# Mutating a minibinder against UreE

The target is the urease accessory protein UreE from *Dactylosporangium*.

Target sequence: MLVEQIRGNLADGAWRPANTDVLRLDQWEAQKRRLRKLTDGGVDIALSLDRGTRLRDGDVLWADEGGDSIIVARLEFGEVMLVDLPRRDADGALRAAVELGHAIGDQHWPAVVKGGQVLVPVTLDREVMDSVMRSHAFTGISHRFVPGTDVIAYLAPQDADRLWGTR

Starting binder: GKKKKTKKEKRRELIELLIEYNIRYIENYKNIHVDNDGEIDEMTDDEYAKLKRLEQKLERLLKEL

This is the structural model for those sequences.
């Protein structure tokens, strides 16, 4: 089955399928323009998307005439490193935040700043990220790892796009 | 007995870990541009620029050993 364009997204609220099949994609597969993979239901999907088109979680890849049966993309979000910044009124907070930003930038890690936290997606190995953070030992900064699904409900769409490379 | 690692030994271990991580990252990034049948998609200028930045970081890490 050839898929050359996205039909819509489940978040649009227009879809009421009786049957939903799923194409599961990891963070790397979701960035591909061309991919061939089986759905959970065994359908052989061949994606061939235009440049600049990125898959999002819940994107509808195929629907029958009545919209009763659909195939959707399901993106695995993996883990996110949550970095807690110092309180704004703490001594050295600005220096620590700038030093953290420089260290994240030096690693070329994508990041979003939200509510006193920096969020960094785990793409390969959280132990490497943990080692980098420990090596810097930023004063007043702590980090932890949580499932991406725990944070996605609190993110604006543009922030989710920055973390998982969807736009 | 057990010997406590020096600051220089800890730094070297981190650099070696980052080298391995960045090699894997570059391989995965290149693979975004290759389909399941092995056909190569051309990189855009922006995609190629990102690959060059990743390769430059790996070169810097190798020089720091």
């Amino acid at each position: 089955m050839l898929v050359e364009q996205i039909r819509g997204n489940l978040a649009d609220g227009a879809w009421r399928p009786a049957n939903t099949d799923v194409l599961r994609l990891d963070q790397w597969e979701a960035q591909k323009r061309r991919l061939r993979k089986l759905t959970d239901g065994g359908v052989d999907i061949a994606l061939s998307l235009d440049r600049g088109t990125r898959l999002r979680d819940g994107d509808v890849l195929w629907a029958d005439e009545g919209g009763d049966s659909i195939i959707v993309a399901r993106l695995e979000f993996g883990e996110v490193m949550l970095v807690d910044l110092p309180r704004r009124d703490a001594d050295g907070a600005l220096r620590a935040a700038v030093e953290l930003g420089h260290a994240i930038g030096d690693q070329h890690w994508p990041a979003v700043v939200k509510g006193g936290q920096v969020l960094v997606p785990v793409t390969l190995d959280r132990e490497v990220m943990d080692s980098v953070m420990r090596s810097h030992a930023f004063t007043g900064i702590s980090h932890r790892f949580v499932p991406g699904t725990d944070v996605i409900a609190y993110l604006a769409p543009q922030d989710a796009d920055r973390l998982w490379g969807t736009r | 007995g057990k010997k406590k690692k020096t600051k220089k030994e800890k730094r070297r271990e981190l650099i070696e870990l980052l080298i391995e991580y960045n090699i894997r990252y570059i391989e995965n990034y290149k693979n975004i541009h290759v389909d399941n049948d092995g056909e190569i998609d051309e990189m855009t200028d922006d995609e190629y620029a990102k690959l060059k930045r990743l390769e430059q970081k790996l070169e810097r890490l190798l020089k720091e050993l």

Nothing here is measured: every structure and every effect on binding is a model's prediction.

## Asn22Arg, Asn28Lys

The first variant gives the starting binder arginine in place of Asn22 and lysine in place of Asn28. It is predicted to be much the weaker binder. Originally, Asn28 rests against target Trp28 and Asn22 has no steady partner. The variant cannot be placed reliably, so contacts do not explain the loss.

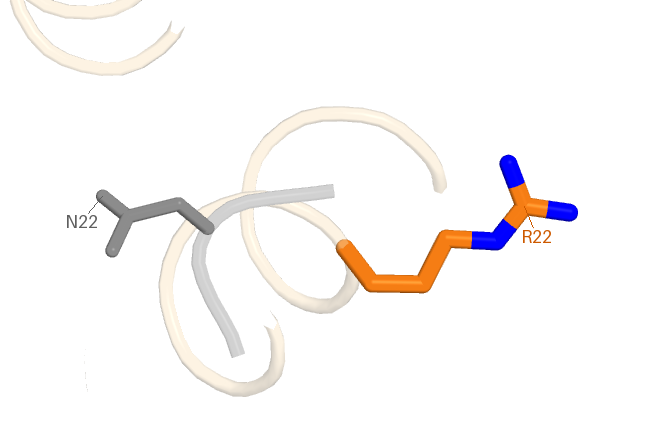
Arginine in place of Asn22, overlaid on the earlier pose (old side chain gray, new orange; target residues are blue, though none is near enough here). The close-ups each come from a single predicted structure, whose polar contacts are dashed; the discussion ignores those that don't recur across predictions.

## Leu14Tyr, Thr44Asp, Lys50Met

With tyrosine in place of Leu14, aspartate in place of Thr44 and methionine in place of Lys50, predicted affinity increases, and this becomes the running best. Tyr14 keeps leucine's contacts with target Ser131 and Val132 and also reaches Ser135. Asp44 adds a salt bridge to target Arg51, while Met50 only grazes target His108. Better packing and charge pairing may both contribute.

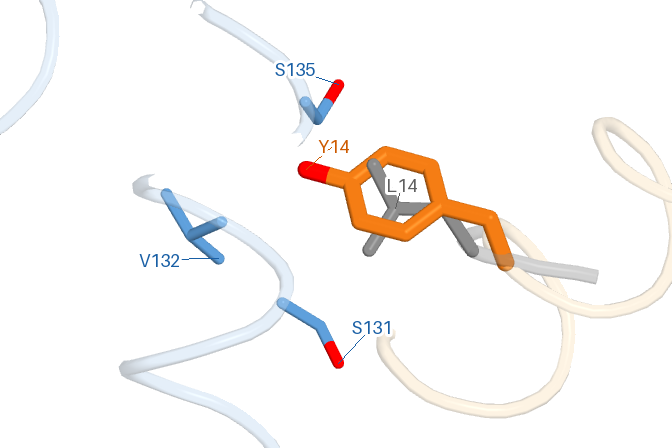
Tyrosine in place of Leu14, with target Ser131, Val132 and Ser135.

## Tyr21Leu, Arg53His, Arg60Asn

Relative to the running best, leucine in place of Tyr21, histidine in place of Arg53 and asparagine in place of Arg60 greatly weaken the predicted association. Tyr21 hydrogen-bonds to target Trp109 and covers Leu124, Asp125 and Val128; the arginines meet target His108 and Asp106. No dependable pose emerges, and any of these changes could be responsible.

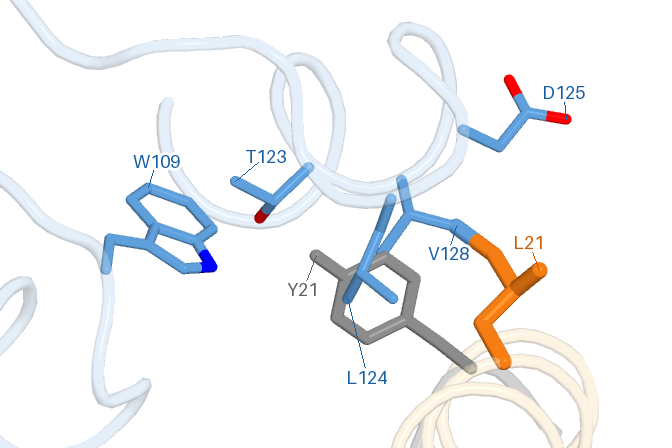
Leucine in place of Tyr21, with target Trp109, Leu124, Asp125 and Val128.

## Leu17Tyr, Glu39Tyr, Asp41Thr

This variant has tyrosine in place of both Leu17 and Glu39, and threonine in place of Asp41. It is predicted to bind far more weakly than the running best. Its placement is uncertain, but threonine cannot reproduce Asp41's salt bridges to target Arg33 and Arg34, and a ring may crowd the spot where Leu17 meets target Val128.

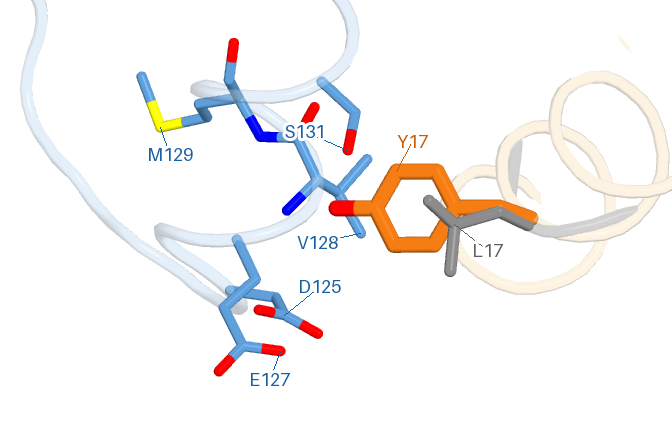
Tyrosine in place of Leu17, overlaid on the earlier pose near target Val128 and Ser131.

## Tyr25Phe, Tyr29Ile, Asp41Leu, Leu54Phe

With phenylalanine in place of both Tyr25 and Leu54, isoleucine in place of Tyr29 and leucine in place of Asp41, predicted affinity falls far below the running best's. No reliable complex results. Losing Asp41's charge is again a suspect, although Tyr25's packing against target Trp28 and Leu124, or Leu54's against target His108, may also suffer.

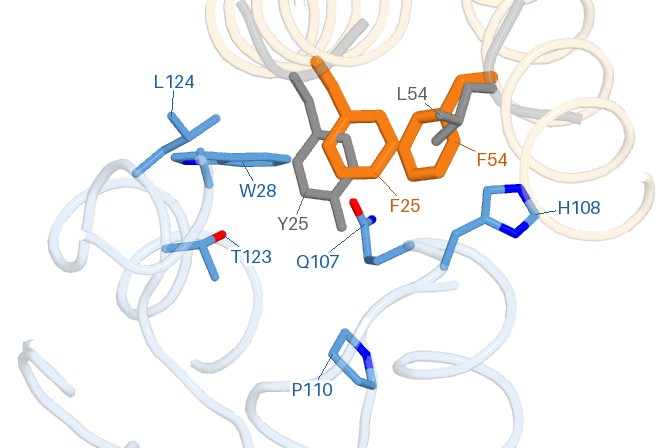
Phenylalanine in place of Tyr25 and Leu54, overlaid on the earlier pose near target Trp28, His108 and Leu124.

## Leu17Phe, Arg24Gln, Glu39Ser

Relative to the running best, phenylalanine in place of Leu17, glutamine in place of Arg24 and serine in place of Glu39 sharply weaken the modelled association. The pose is unresolved. Plausible causes are another rigid ring beside target Val128 and the loss of Arg24's salt bridge to target Asp125.

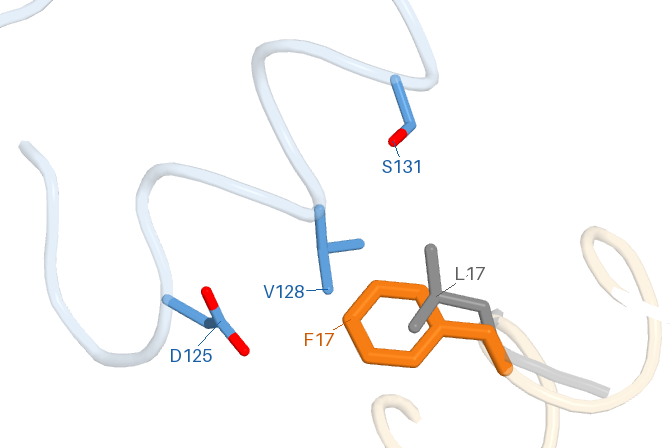
Phenylalanine in place of Leu17, overlaid on the earlier pose near target Asp125, Val128 and Ser131.

## Tyr21Phe, Ile32Val, Asp46Gln

Built from the running best, this variant has phenylalanine in place of Tyr21, valine in place of Ile32 and glutamine in place of Asp46. It is predicted to be the weaker binder. Lacking a hydroxyl, Phe21 loses the hydrogen bond to target Trp109. Val32 retains isoleucine's partners and Gln46 only brushes the target, but hydrogen bonds to target Lys32 and Arg36 also disappear, so the damage may be distributed.

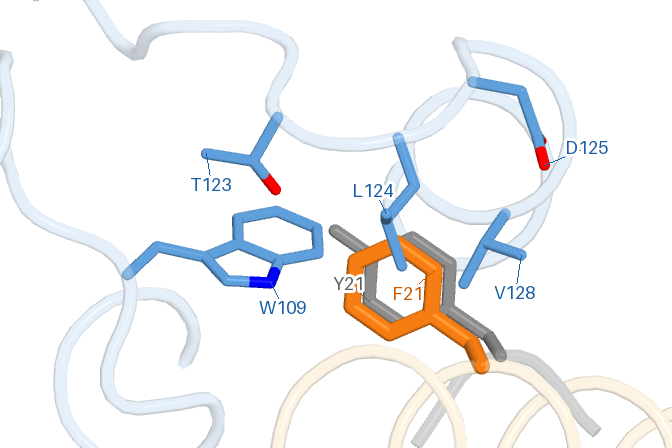
Phenylalanine in place of Tyr21, with target Trp109, Leu124 and Val128.

## Tyr14Phe, Val34Tyr, Arg53Asn

With phenylalanine in place of Tyr14, tyrosine in place of Val34 and asparagine in place of Arg53, computed affinity drops below the running best's. Positions 14 and 53 keep their partners. The binder's loop is the likelier problem: Tyr34 loses valine's backbone hydrogen bond to target Lys32, and Asp41 its salt bridge to target Arg34.

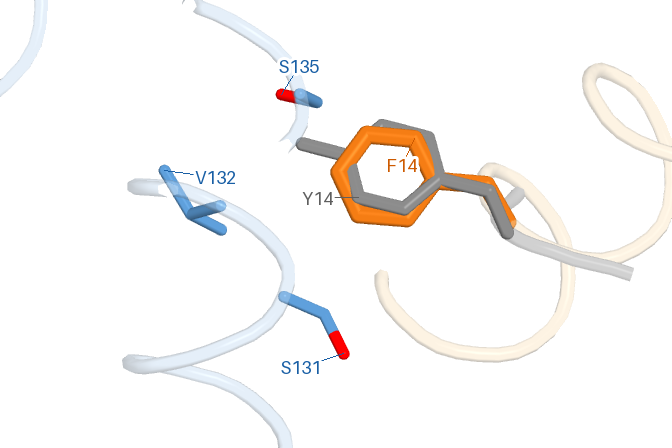
Phenylalanine in place of Tyr14, with target Ser131, Val132 and Ser135.

## Tyr21Trp, Asn31Trp, Lys57His

Relative to the running best, tryptophan in place of both Tyr21 and Asn31, with histidine in place of Lys57, weakens the predicted association. Trp21 touches target Trp109 without tyrosine's hydrogen bond, and binder positions 57 and 60 lose their salt bridges to target Asp106. Trp31's added packing against target Trp28, Glu29 and Lys32 apparently cannot compensate.

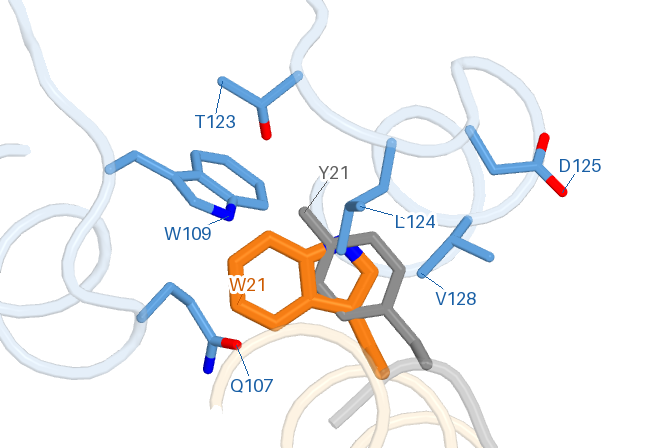
Tryptophan in place of Tyr21, with target Trp109, Leu124 and Val128.

## Asn28Met, Met43Glu

Here the running best receives methionine in place of Asn28 and glutamate in place of Met43. The variant is predicted to bind more weakly. Position 43 remains peripheral. Met28 reaches beyond target Trp28 to Thr123 and Leu124, while binder Tyr25 shifts away from Trp28 and Leu124, suggesting that methionine gains contacts at a neighbour's expense.

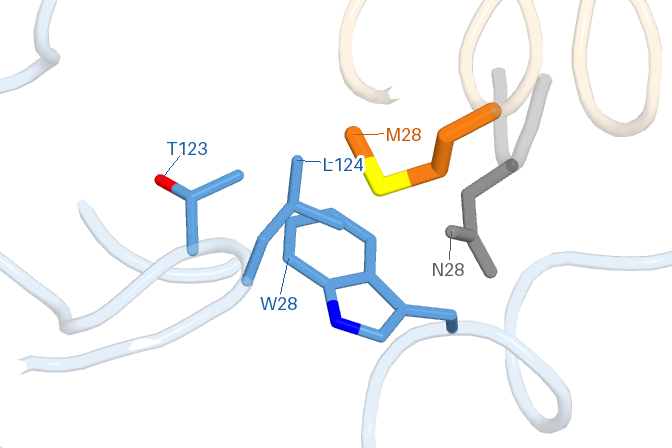
Methionine in place of Asn28, with target Trp28, Thr123 and Leu124.

## Tyr21Asn, Arg24Lys, Asn36Leu, Lys57Arg

With asparagine in place of Tyr21, lysine in place of Arg24, leucine in place of Asn36 and arginine in place of Lys57, predicted affinity falls far below the running best's. There is no trustworthy pose. Positions 24 and 57 stay positive, so suspicion falls on losing Tyr21's ring and Asn36's hydrogen bond to the backbone of target Arg36.

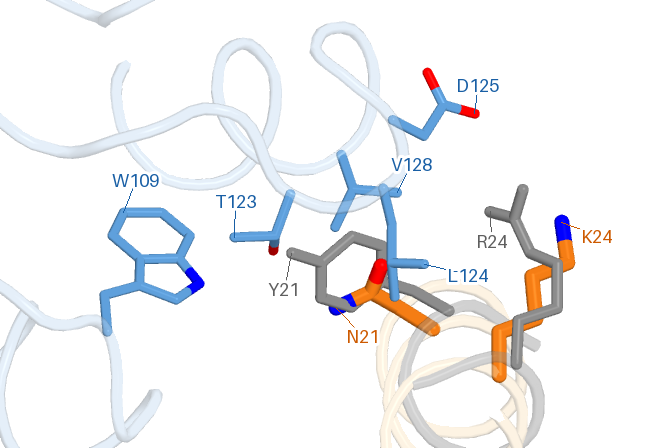
Asparagine in place of Tyr21 and lysine in place of Arg24, with target Trp109, Leu124 and Asp125.

## Leu17Met, His33Phe

Relative to the running best, methionine in place of Leu17 and phenylalanine in place of His33 strengthen the predicted association, and both carry forward. Met17 keeps leucine's contact with target Val128 and adds Ser131, while binder Tyr14 gains a hydrogen bond to target Ser135. A flexible chain may fit where rings do not. Position 33 has no steady partner before or after, but could act indirectly.

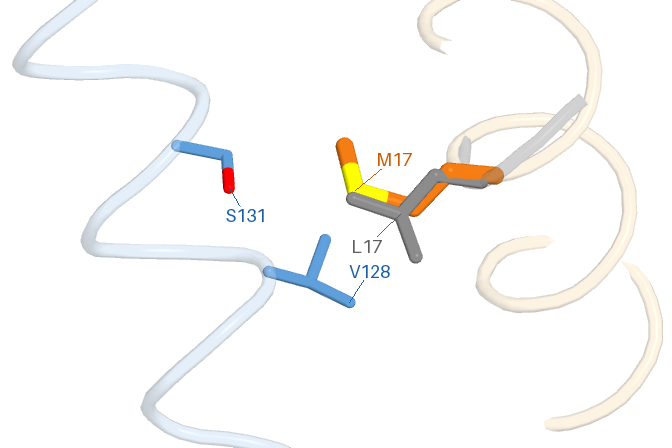
Methionine in place of Leu17, with target Val128 and Ser131.

## Asn28Leu, Asn36Tyr, Arg53Tyr

Built from the new running best, this variant has leucine in place of Asn28 and tyrosine in place of both Asn36 and Arg53. It is predicted to be the weaker binder. Each new side chain adds contacts, but Tyr36 gives up the hydrogen bond to target Arg36, and salt bridges from binder Asp41 to target Arg34 and binder Glu47 to target Arg167 break. These polar losses seem to outweigh the gains.

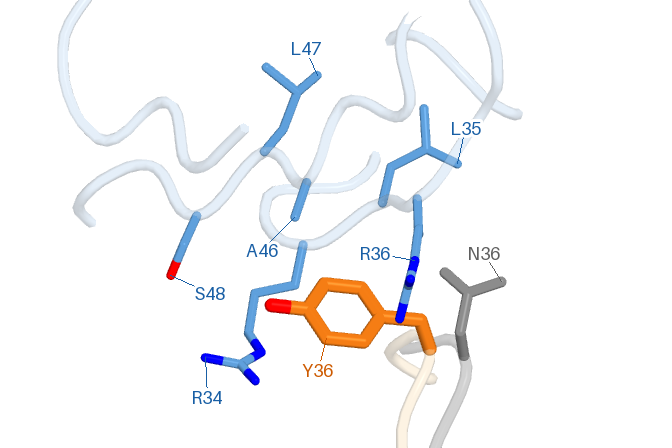
Tyrosine in place of Asn36, with target Arg34, Leu35, Arg36 and Ala46.

## Asn31Gly, Leu54Met

With glycine in place of Asn31 and methionine in place of Leu54, predicted affinity roughly matches the running best's, and neither is kept. Position 31 bonds to target Lys32 through its backbone, which glycine also supplies, and Met54 takes over leucine's contact with target His108. That probably explains the tolerance.

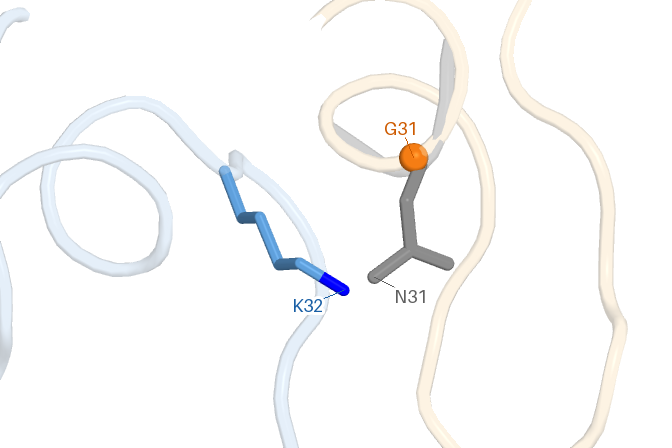
Glycine in place of Asn31, with target Lys32.

## Arg53Ser, Lys57Arg, Arg60Gln

Serine in place of Arg53, arginine in place of Lys57 and glutamine in place of Arg60 leave the predicted association about the same, so the running best stands. Ser53 largely withdraws from target His108, and both salt bridges to target Asp106 vanish. Arg57's hydrogen bond to the backbone of that aspartate may offset this.

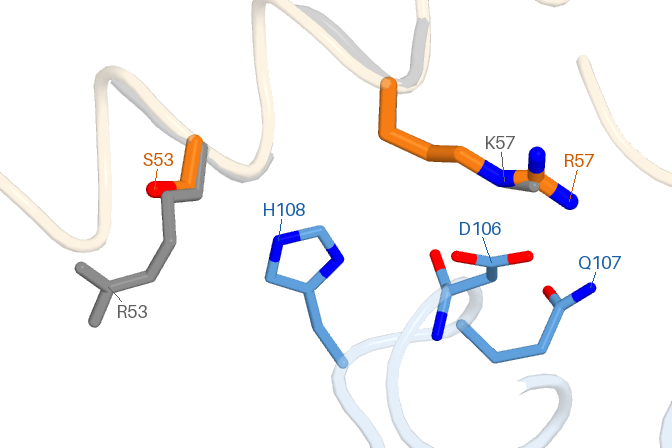
Arginine in place of Lys57 and serine in place of Arg53, with target Asp106, Gln107 and His108.

## Arg24Ile, Ile32Thr, Val34Thr, Arg60Gln

This variant has isoleucine in place of Arg24, threonine in place of both Ile32 and Val34, and glutamine in place of Arg60. It is predicted to bind more weakly than the running best. The threonines preserve the existing contacts. Likelier causes are the lost salt bridges to target Asp125 and Asp106, and binder Tyr21's lost hydrogen bond to target Trp109.

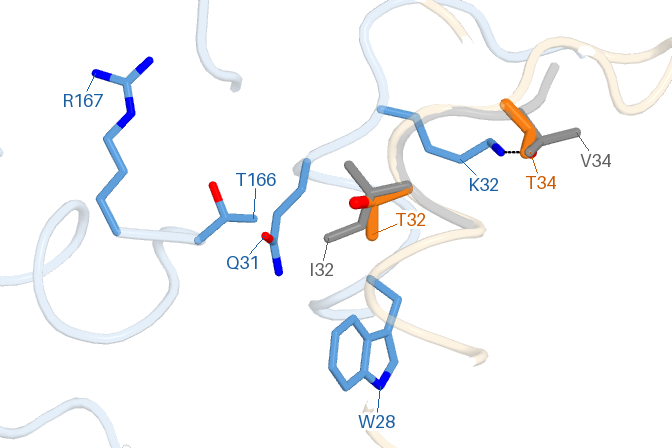
Threonine in place of Ile32 and Val34, with target Trp28, Gln31 and Lys32.

## Asn22Arg, Asn28Lys, Arg53Ser, Lys63Ala

With arginine in place of Asn22, lysine in place of Asn28, serine in place of Arg53 and alanine in place of Lys63, predicted affinity increases, giving a new running best. Where Asn22 only grazes target Gln107, Arg22 hydrogen-bonds to both Gln107 and His108. Lys28 spans target Trp28 and Leu124, Ser53 and Tyr25 hydrogen-bond to target His108, and position 63 stays unengaged.

Arg22 and Lys28 fare very poorly in the starting binder, so context matters. Shortening Arg53 may relieve crowding and repulsion for Arg22 near target His108, although no variant isolates this.

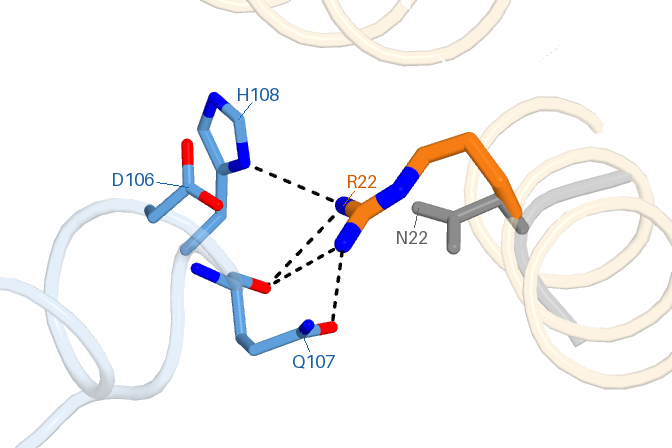
Arginine in place of Asn22, with target Asp106, Gln107 and His108.

## Arg22Met, Lys57Asp

Relative to the running best, methionine in place of Arg22 and aspartate in place of Lys57 greatly weaken the predicted association. Methionine cannot donate arginine's hydrogen bonds. Asp57 bonds to target His108 but brings negative charge toward target Asp106, which loses both salt bridges. Either mutation could drive the decline.

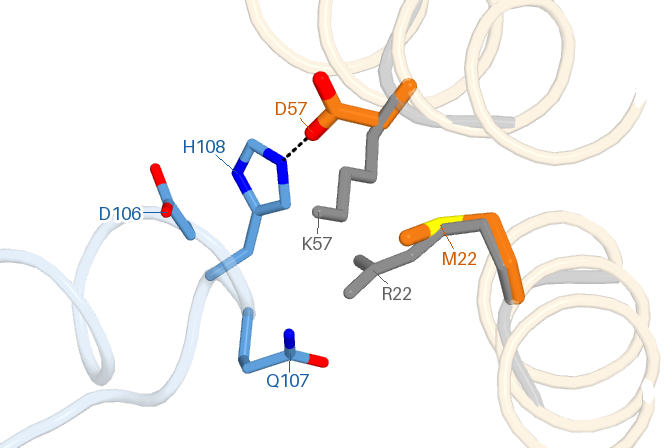
Aspartate in place of Lys57 and methionine in place of Arg22, with target Asp106, Gln107 and His108.

## The resulting design

The overall best carries Tyr14, Met17, Arg22, Lys28, Phe33, Asp44, Met50, Ser53 and Ala63. It has a confidently modelled interface and is predicted to bind far better than the start.

Final sequence: GKKKKTKKEKRREYIEMLIEYRIRYIEKYKNIFVDNDGEIDEMDDDEYAMLKSLEQKLERLLAEL

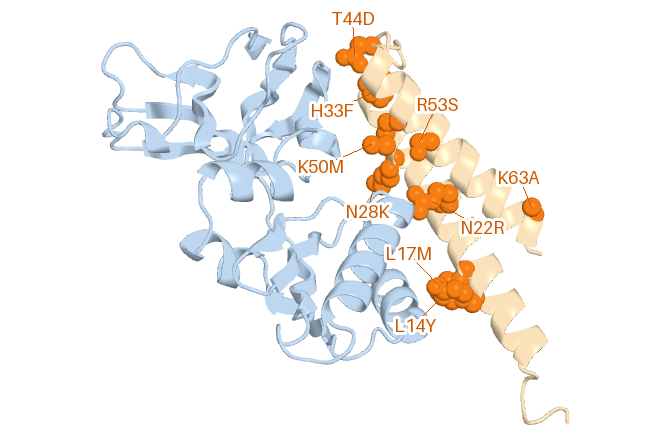
The final complex, target pale blue and binder pale orange, with mutated side chains as orange spheres.

## What this target wants

Because the mutations come in groups, single-position preferences are inferences. On the binder's first helix, the predictions favor tyrosine at 14 and flexible methionine at 17 against the target helix spanning Val128 to Ser135. Tyr21 offers both a ring and a hydrogen bond, and every variant replacing it fares worse. Arg24 pairs with target Asp125, while Tyr25, Lys28 and Ile32 cover target Trp28.

In the binder's loop, they favor Val34's backbone bond to target Lys32, Asn36's amide beside target Arg36, and acidic Asp41 facing target Arg33 and Arg34. Around target Asp106 to His108, they favor Arg22 together with a small serine at 53, and positive side chains at 57 and 60.

They argue against rings at binder position 17, neutral residues at 41, negative charge at 57, and bulk that adds packing at the cost of hydrogen bonds and salt bridges.